# Antibody recognition of an AMP-binding enzyme C-terminal domain

The target was an AMP-binding enzyme C-terminal domain-containing protein from Pseudomonadota, possibly represented here by a single domain. Its site spanned loops, strands and helices, mixing charged and nonpolar side chains. The binder was an antibody Fv.

Target sequence: MFIPKVELAIDEIDGILESAVIGIPDQDFGEAVAALIVYEKNECTPEVEQILKLLREKISNFKVPKQIVAIDELPRNTMGKVQKNILRDSFAMLNSKSS

Starting antibody: VH: EVKLHQSGAELVNPGASVKISCKAPGYTGPFPHIEWVKQRPGHGLEWIGEIFQGLGVINYNEKFKDKATFTADTSSNTAYMQLSSLTSDDSAVYYCAKASFAYWGQGTTVTVSS VL: DIELTQSPSSMYASLGERVTITCKASQDVDSRVNWFQQKPGKSPKTLIYHANRLMDGVPSRFSGSGSGQDYSLIISSLEFEDMGIYYCLQYQFMPFTFGGGTKLELK

Structure prediction before any mutation:
Amino acid sequence: MFIPKVELAIDEIDGILESAVIGIPDQDFGEAVAALIVYEKNECTPEVEQILKLLREKISNFKVPKQIVAIDELPRNTMGKVQKNILRDSFAMLNSKSS
Amino acid sequence: EVKLHQSGAELVNPGASVKISCKAPGYTGPFPHIEWVKQRPGHGLEWIGEIFQGLGVINYNEKFKDKATFTADTSSNTAYMQLSSLTSDDSAVYYCAKASFAYWGQGTTVTVSS
Amino acid sequence: DIELTQSPSSMYASLGERVTITCKASQDVDSRVNWFQQKPGKSPKTLIYHANRLMDGVPSRFSGSGSGQDYSLIISSLEFEDMGIYYCLQYQFMPFTFGGGTKLELK
Repeated sequence: MFIPKVELAIDEIDGILESAVIGIPDQDFGEAVAALIVYEKNECTPEVEQILKLLREKISNFKVPKQIVAIDELPRNTMGKVQKNILRDSFAMLNSKSS
Repeated sequence: EVKLHQSGAELVNPGASVKISCKAPGYTGPFPHIEWVKQRPGHGLEWIGEIFQGLGVINYNEKFKDKATFTADTSSNTAYMQLSSLTSDDSAVYYCAKASFAYWGQGTTVTVSS
Repeated sequence: DIELTQSPSSMYASLGERVTITCKASQDVDSRVNWFQQKPGKSPKTLIYHANRLMDGVPSRFSGSGSGQDYSLIISSLEFEDMGIYYCLQYQFMPFTFGGGTKLELK
């Protein structure tokens, strides 16, 4: 679907090391997307609004994540895959700290 | 620059336990993720495990699951590792690290008297 | 467990020399490789993360390269302060593992 394209677009932004895009509940569409991002360790960190502005230039507006939350590292399983289920289950808590 | 501060050196008797702390002064980000590493002369470095404090995720290297216990205090941004049933093999320098091993603590030397 | 084989295990090199240290993983670790330096009696200092990204404050003479199973740390022109032990580590697959180290000594 479009989630891998959104992740690629985020990962190309200067200052972003990697991202994970997840589905979240939405009143209007039943589901929307949110992004968890990990910043580079060697550059200024772009503001969330700057990231959103860049994404609106590259992808359709409805694919732009409704919310973007920064974290230190994406959780992975023993096989090295990002554990999006953990991110979805904890999203409300993660998002409450991003302001 | 992110700096991790660990608790001081420990000299302990065999069979005892020790609790090492790892704190990131000035850290304000969500849900610190802490890695723990053991270093012994002649044995290299070994990953003990990790804790994602706010996500409720703790992963132990199988070799250490009966030796190490990770806890954390969200209010002080401090992670802890307790080592139990100490033997001479547990004498080592123990490090914490964060952000995919990008930043390291200064190390805590544990010496188990024999 | 993923085995990381560093080469060489030790070496002597002259000031200004180009130094290359290699790290071969037993499987593809998708660039989840860091390089760190450890000086005698000191804690590790990460130089390179994610295979080829330079940490802030690390001199530009350090660089990393590689993908898949094969990774390298390069010092373009060796300086006196570069003496120490260099390690690679992989954090793609648990348990995370470290290379055996490369001791770099000045001639």

All structures and binding effects were computed, and none was measured. Numbering runs sequentially along each chain rather than following an antibody scheme. Each round mutated the current lead, the best design up to that point.

## Round 1

Heavy-chain P30K, A99I and Y103V with light-chain L54R were predicted to be strongly unfavorable. Heavy-chain A99 had rested against target K41, while the other three residues only grazed the target. The variant could not be placed reliably, leaving the cause unresolved, and the starting design was kept.

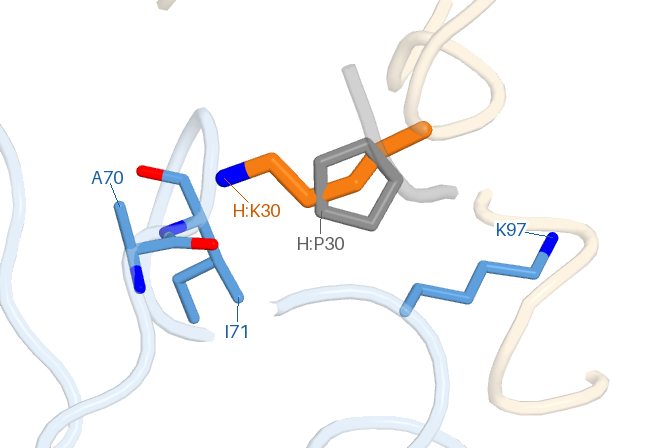
Heavy-chain P30K is overlaid on the earlier pose near target A70, I71 and K97, with the old side chain gray, the new one orange and target residues blue. The close-ups each come from a single predicted structure, whose polar contacts are dashed; only those that persist from model to model count as bonds in the text.

## Round 2

The variant with heavy-chain P30Y, F31M and V57Y and light-chain D56T was expected to bind far less tightly than the current lead. Heavy-chain F31 had lain against target M93 and K97, heavy-chain V57 against target I86, and light-chain D56 against target N42. Reshaping several contacts at once may have spoiled the fit, but no dependable structure emerged.

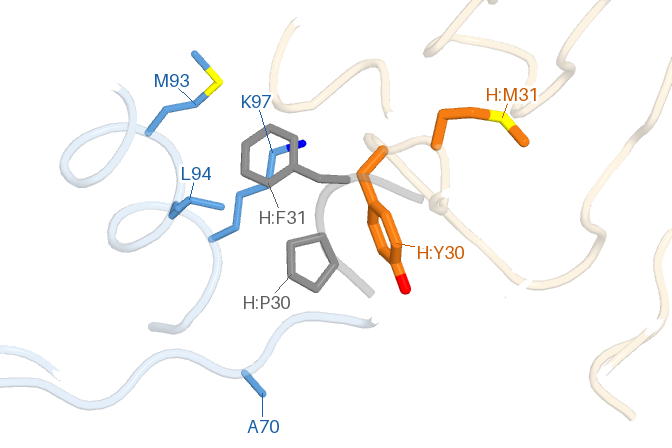
Heavy-chain P30Y and F31M are overlaid on the earlier pose beside target A70, M93, L94 and K97.

## Round 3

When light-chain R53V was introduced, the predicted verdict was severe impairment. This CDR-L2 arginine had formed a salt bridge with target E40. Valine is short and uncharged, so loss of that pairing was the likely cause, although the variant's binding mode was uncertain.

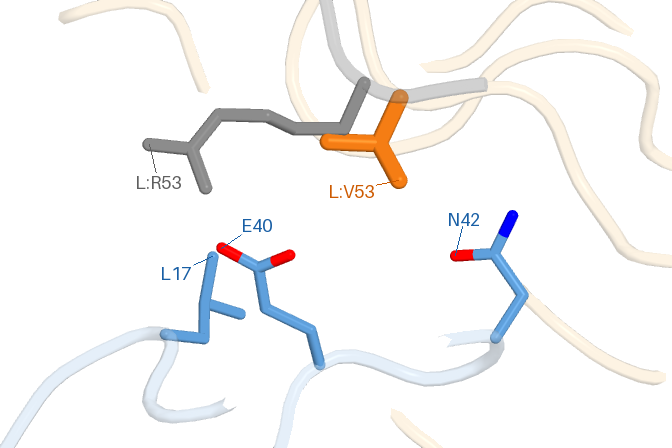
Light-chain R53V is shown with target L17, E40 and N42.

## Round 4

Light-chain R53N was computationally classed as affinity-reducing, and its placement was also uncertain. Asparagine can donate hydrogen bonds, which may explain why it cost less than valine. Neither replacement offered target E40 a positive charge, and the arginine stayed.

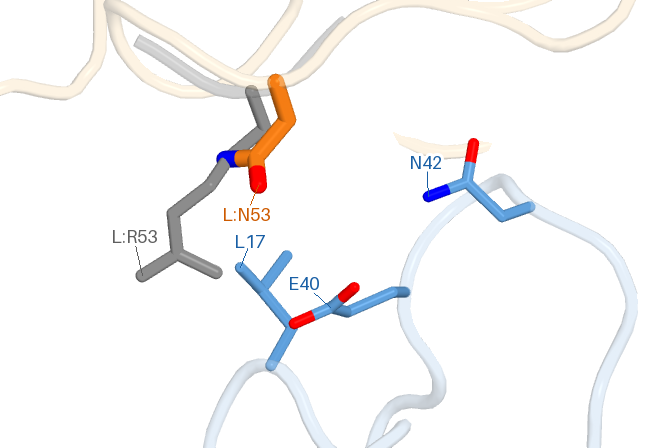
Light-chain R53N is shown with target L17, E40 and N42.

## Round 5

Heavy-chain E35Y and S100G with light-chain Y49R and F93G were modelled as highly unfavorable. Light-chain Y49, a framework residue, had lain against target L17 and K41 and hydrogen-bonded to target E40, N42 and the K41 backbone. Heavy-chain S100 had hydrogen-bonded to target E73, and light-chain F93 had touched target M79. No trustworthy complex resulted, but losses here plausibly outweighed any relief of repulsion between heavy-chain E35 and target E73.

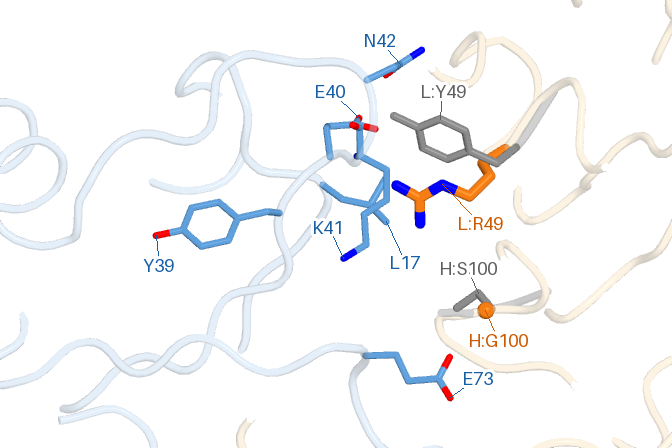
Light-chain Y49R and heavy-chain S100G appear with target L17, Y39, E40, K41, N42 and E73.

## Round 6

The heavy-chain A99Q variant was predicted to bind much more weakly than the current lead. The small CDR-H3 alanine had fitted against target K41. Glutamine probably needed more room than was available, though no reliable geometry confirmed this.

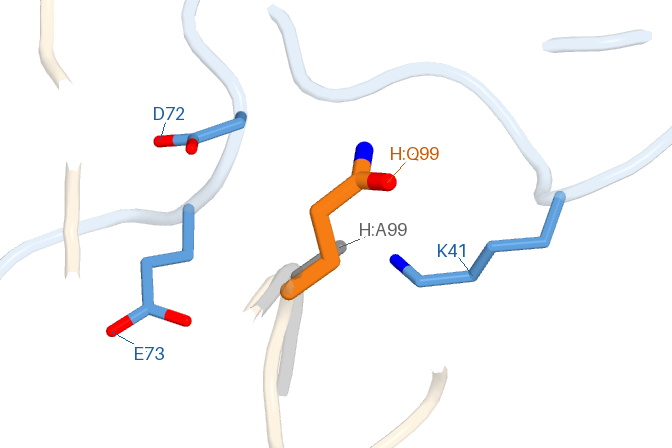
Heavy-chain A99Q is shown with target K41, D72 and E73.

## Round 7

With heavy-chain H33Q and A99S and light-chain S31N introduced, the computed verdict was improvement, and this variant became the current lead. Heavy-chain S99 preserved the contact with target K41 and added a hydrogen bond to target D72, suggesting that a compact hydroxyl suited this spot.

Heavy-chain Q33 still touched target E73 but lacked histidine's hydrogen bond, and light-chain position 31 made no lasting contact before or after. Elsewhere, light-chain M94 gained a backbone hydrogen bond with target T78. No mutation could be credited individually.

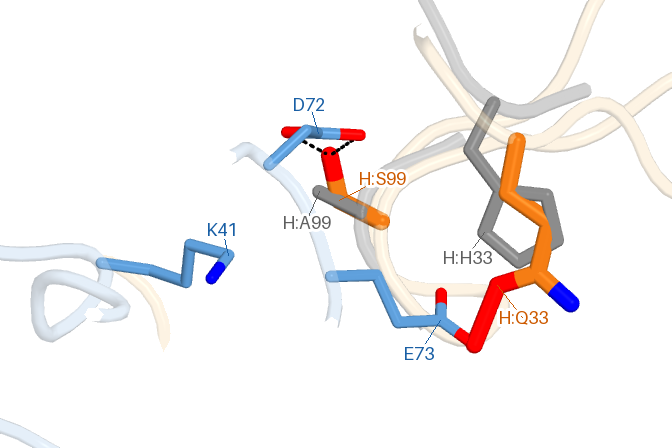
Heavy-chain A99S and H33Q appear with target K41, D72 and E73.

## Round 8

Heavy-chain P32L, L55S and S99R with light-chain M94K were predicted to be sharply affinity-reducing. The set removed the serine hydroxyl that bonded to target D72 and the methionine side chain lying against target T78. Arginine might have complemented that aspartate in charge but was perhaps too bulky; the complex could not be modelled with confidence.

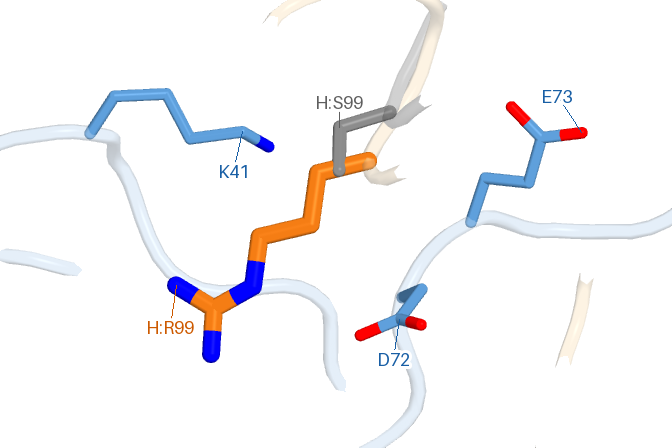
Heavy-chain S99R is shown with target K41, D72 and E73.

## Round 9

Heavy-chain S99Q alone was computed to be very unfavorable. Serine had touched target K41 and bonded to target D72, whereas glutamine gave no credible arrangement. Having now lost to both alanine and serine, glutamine pointed to a size limit here.

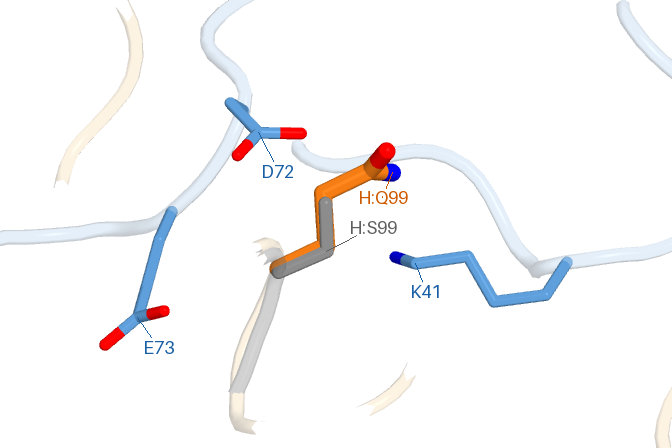
Heavy-chain S99Q is overlaid on the earlier pose near target K41, D72 and E73.

## Round 10

The variant with heavy-chain T28N and light-chain D30I, Y91R and F96Y was expected to bind far more tightly than the current lead, and replaced it. None of the old residues had steadily engaged the target, and among the new ones heavy-chain N28 merely brushed its C-terminal end.

The gains appeared elsewhere: heavy-chain G29 and light-chain Q92 hydrogen-bonded to the backbones of target K97 and M79, respectively, and light-chain M94 met target N77. Removing an acid and adding a base may have suited the site's acidic residues, but contacts at the mutated positions did not explain so large a gain.

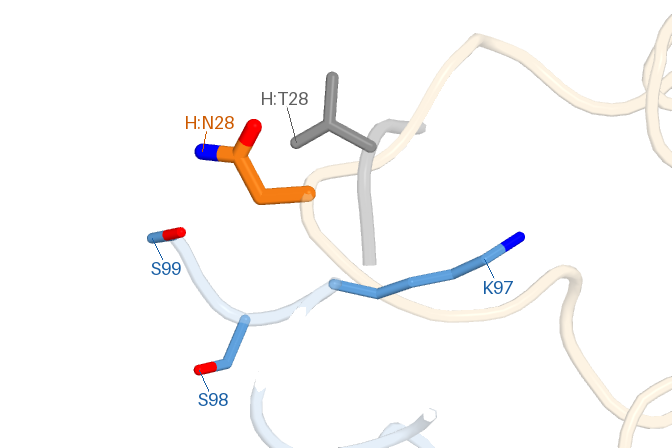
Heavy-chain T28N is shown with target K97, S98 and S99.

## Round 11

When heavy-chain N28E, P30K, P32K and S100R were introduced, the predicted verdict was major impairment. Heavy-chain E28 and R100 formed salt bridges with target K41 and E73, respectively, and heavy-chain K30 bonded to the target backbone. However, the new glutamate also approached the like-charged target D72, contact with that aspartate faded at heavy-chain position 32, and heavy-chain positions 33 and 100 lost hydrogen bonds to target E73. The new ion pairs apparently did not compensate.

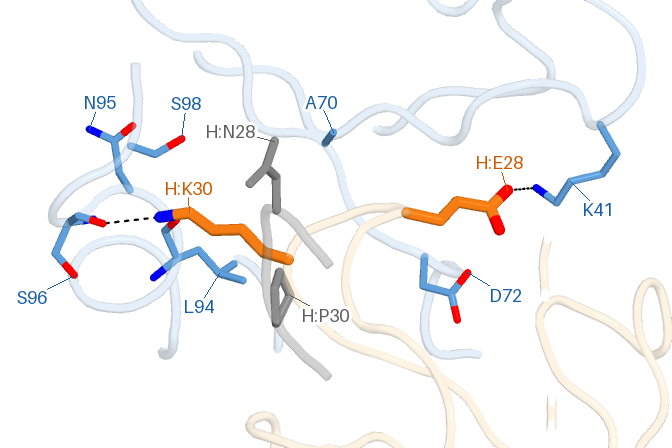
Heavy-chain P30K and N28E appear near target K41, A70, D72, L94, S96 and S98, with the old binder overlaid on the new pose.

## Round 12

Heavy-chain L55I and V57I with light-chain Y49F were classed as affinity-reducing in the prediction. Heavy-chain I55 exchanged target P75 and L94 for S90, while heavy-chain I57 picked up target P75. Light-chain F49 still lay against target L17 and K41 but, lacking a hydroxyl, lost the hydrogen bonds to target E40 and the K41 backbone. Either that loss or the repacking could have been responsible.

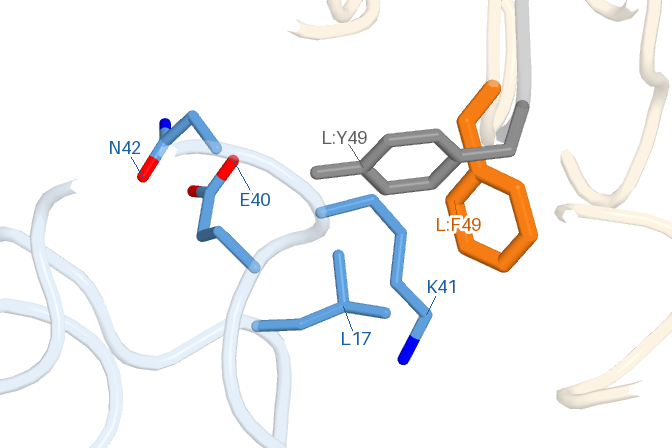
Light-chain Y49F is shown with target L17, E40, K41 and N42.

## Round 13

Heavy-chain Q33Y had essentially no predicted effect and was not adopted. Tyrosine gave up glutamine's hydrogen bond to target E73 but lay against both that residue and target P75. Broader packing seemingly offset the polar loss.

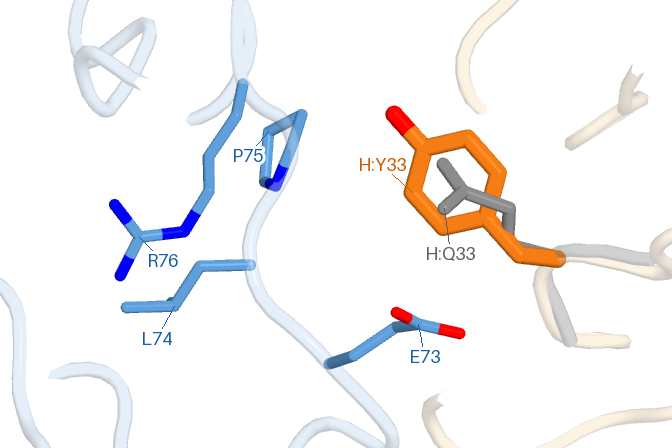
Heavy-chain Q33Y is shown with target E73, L74, P75 and R76.

## Round 14

The variant with heavy-chain Q33N, L55I and S99G and light-chain F93Y was expected to bind less tightly than the current lead. Glycine lost serine's hydrogen bonds to target D72 and E73, and asparagine replaced a bond to target E73 with one from its backbone to target D72. Isoleucine met target S90 instead of P75, I86 and L94, while tyrosine preserved the contact with target M79. Both polar and nonpolar losses may have contributed.

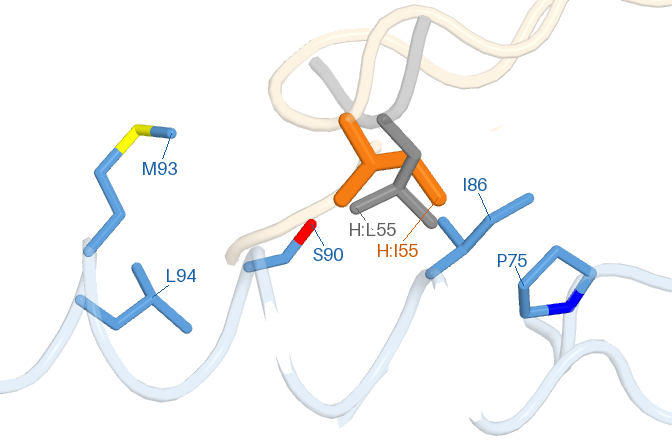
Heavy-chain L55I appears with target P75, I86, S90, M93 and L94.

## Round 15

For heavy-chain L55N, S99A and S100Q, the computed verdict was severe impairment. Polar asparagine only skimmed the hydrophobic patch that leucine had covered, and alanine touched target D72 without hydrogen bonding. Glutamine gained a bond to target E18, apparently too little to offset these losses.

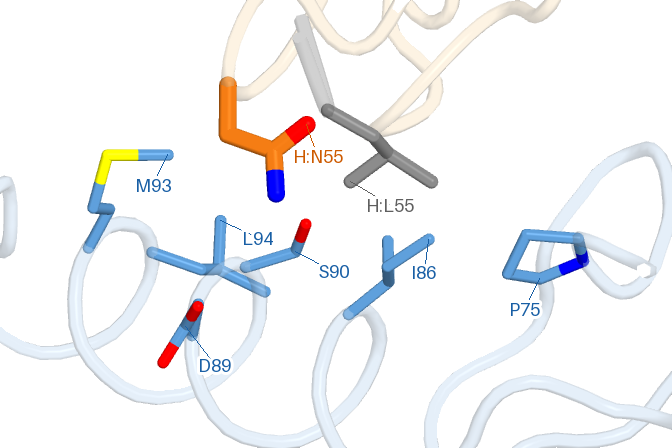
Heavy-chain L55N appears with target P75, I86, D89, S90, M93 and L94.

## Round 16

Heavy-chain P32E, G54P and Y103D were modelled as strongly affinity-reducing. The new proline met target S90, M93 and L94, but neighboring heavy-chain L55 lost target P75 and L94. Neither new acid held a contact, and the glutamate may have been repelled by target D72, against which heavy-chain P32 had rested.

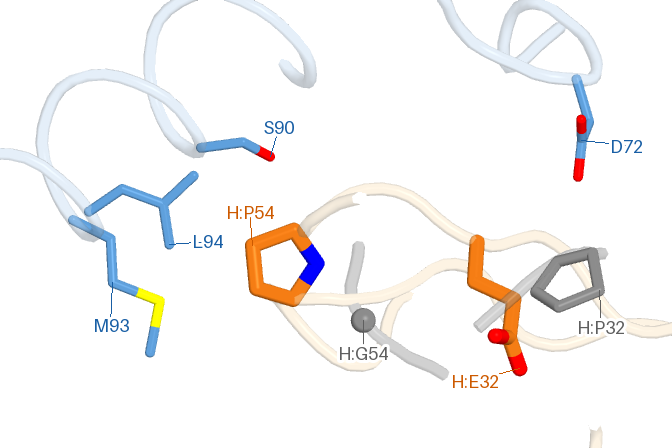
Heavy-chain G54P and P32E appear with target D72, S90, M93 and L94.

## Round 17

Light-chain L54E was predicted to have little effect, so the current lead stood. Leucine had grazed target K41 and N42, and glutamate grazed only the lysine, without forming a salt bridge. The position seemed peripheral.

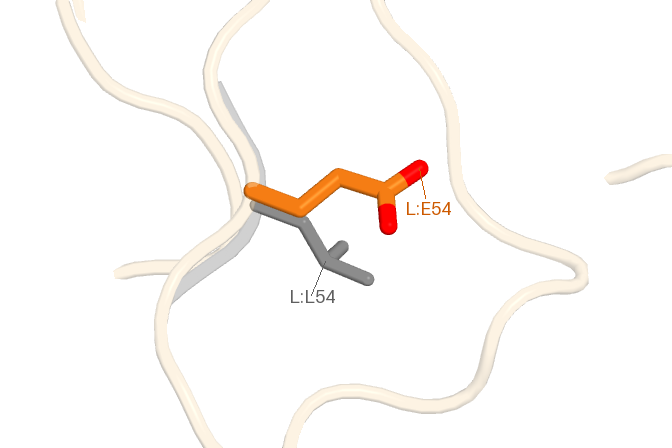
Light-chain L54E is shown with no target residue near enough to draw.

## Round 18

The heavy-chain Q53F variant was expected to bind more tightly than the current lead and took its place. Neither side chain at this CDR-H2 position steadily touched the target, so the benefit was presumably indirect. In CDR-H1, heavy-chain P30 moved from target L94 to A70 and I71, and heavy-chain F31 gained target M93, while heavy-chain G29 and P32 lost contacts. That loop may have settled more favorably.

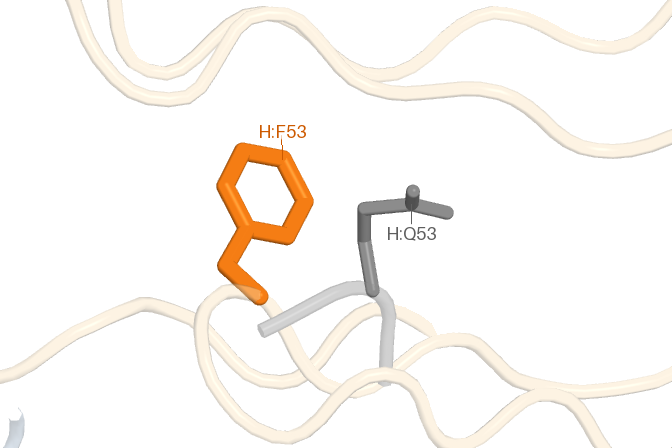
Heavy-chain Q53F is shown with no target residue near enough to draw.

## The resulting antibody

The best design came from round 18 and was predicted to bind far better than the start. It carried heavy-chain T28N, H33Q, Q53F and A99S and light-chain D30I, S31N, Y91R and F96Y.

Final antibody: VH: EVKLHQSGAELVNPGASVKISCKAPGYNGPFPQIEWVKQRPGHGLEWIGEIFFGLGVINYNEKFKDKATFTADTSSNTAYMQLSSLTSDDSAVYYCAKSSFAYWGQGTTVTVSS VL: DIELTQSPSSMYASLGERVTITCKASQDVINRVNWFQQKPGKSPKTLIYHANRLMDGVPSRFSGSGSGQDYSLIISSLEFEDMGIYYCLQRQFMPYTFGGGTKLELK

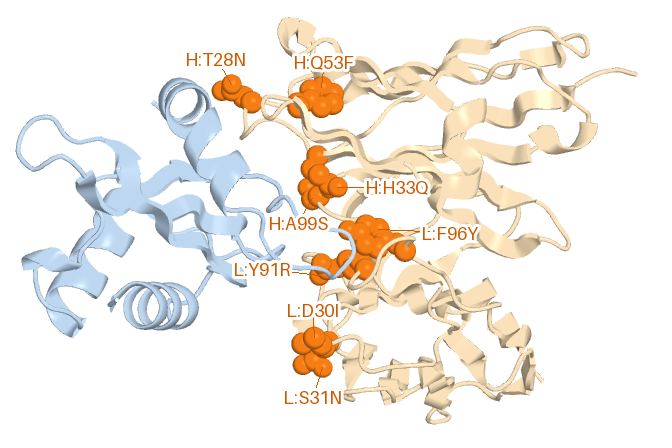
The final complex shows the target in pale blue and the antibody in pale orange, with side chains changed from the start as orange spheres.

## What the predictions favored

At target D72 and E73, the predictions favored small hydrogen-bonding side chains, heavy-chain S99 and S100, supported by positive charges. In the final model, heavy-chain K98 paired with target D72 and light-chain R91 with target E73, a bridge not seen when that arginine first appeared. Heavy-chain position 33 accepted glutamine or tyrosine.

Around target E40 and K41, they favored the charge of light-chain R53 and, less certainly, the ring and hydroxyl of light-chain Y49. Nonpolar heavy-chain P30, F31, F52, L55 and V57 covered a surface including target I71, P75, I86, M93 and L94, with heavy-chain F53 apparently helping indirectly. Light-chain Q92, F93 and M94 held the target loop from N77 to G80 through packing and backbone hydrogen bonds.

The clearest changes to avoid were removing the charge at light-chain position 53 and placing a large side chain at heavy-chain position 99. On the weaker evidence of combined mutations, the predictions also disfavored replacing heavy-chain P30, P32, L55 or S100, even when the replacement made new contacts.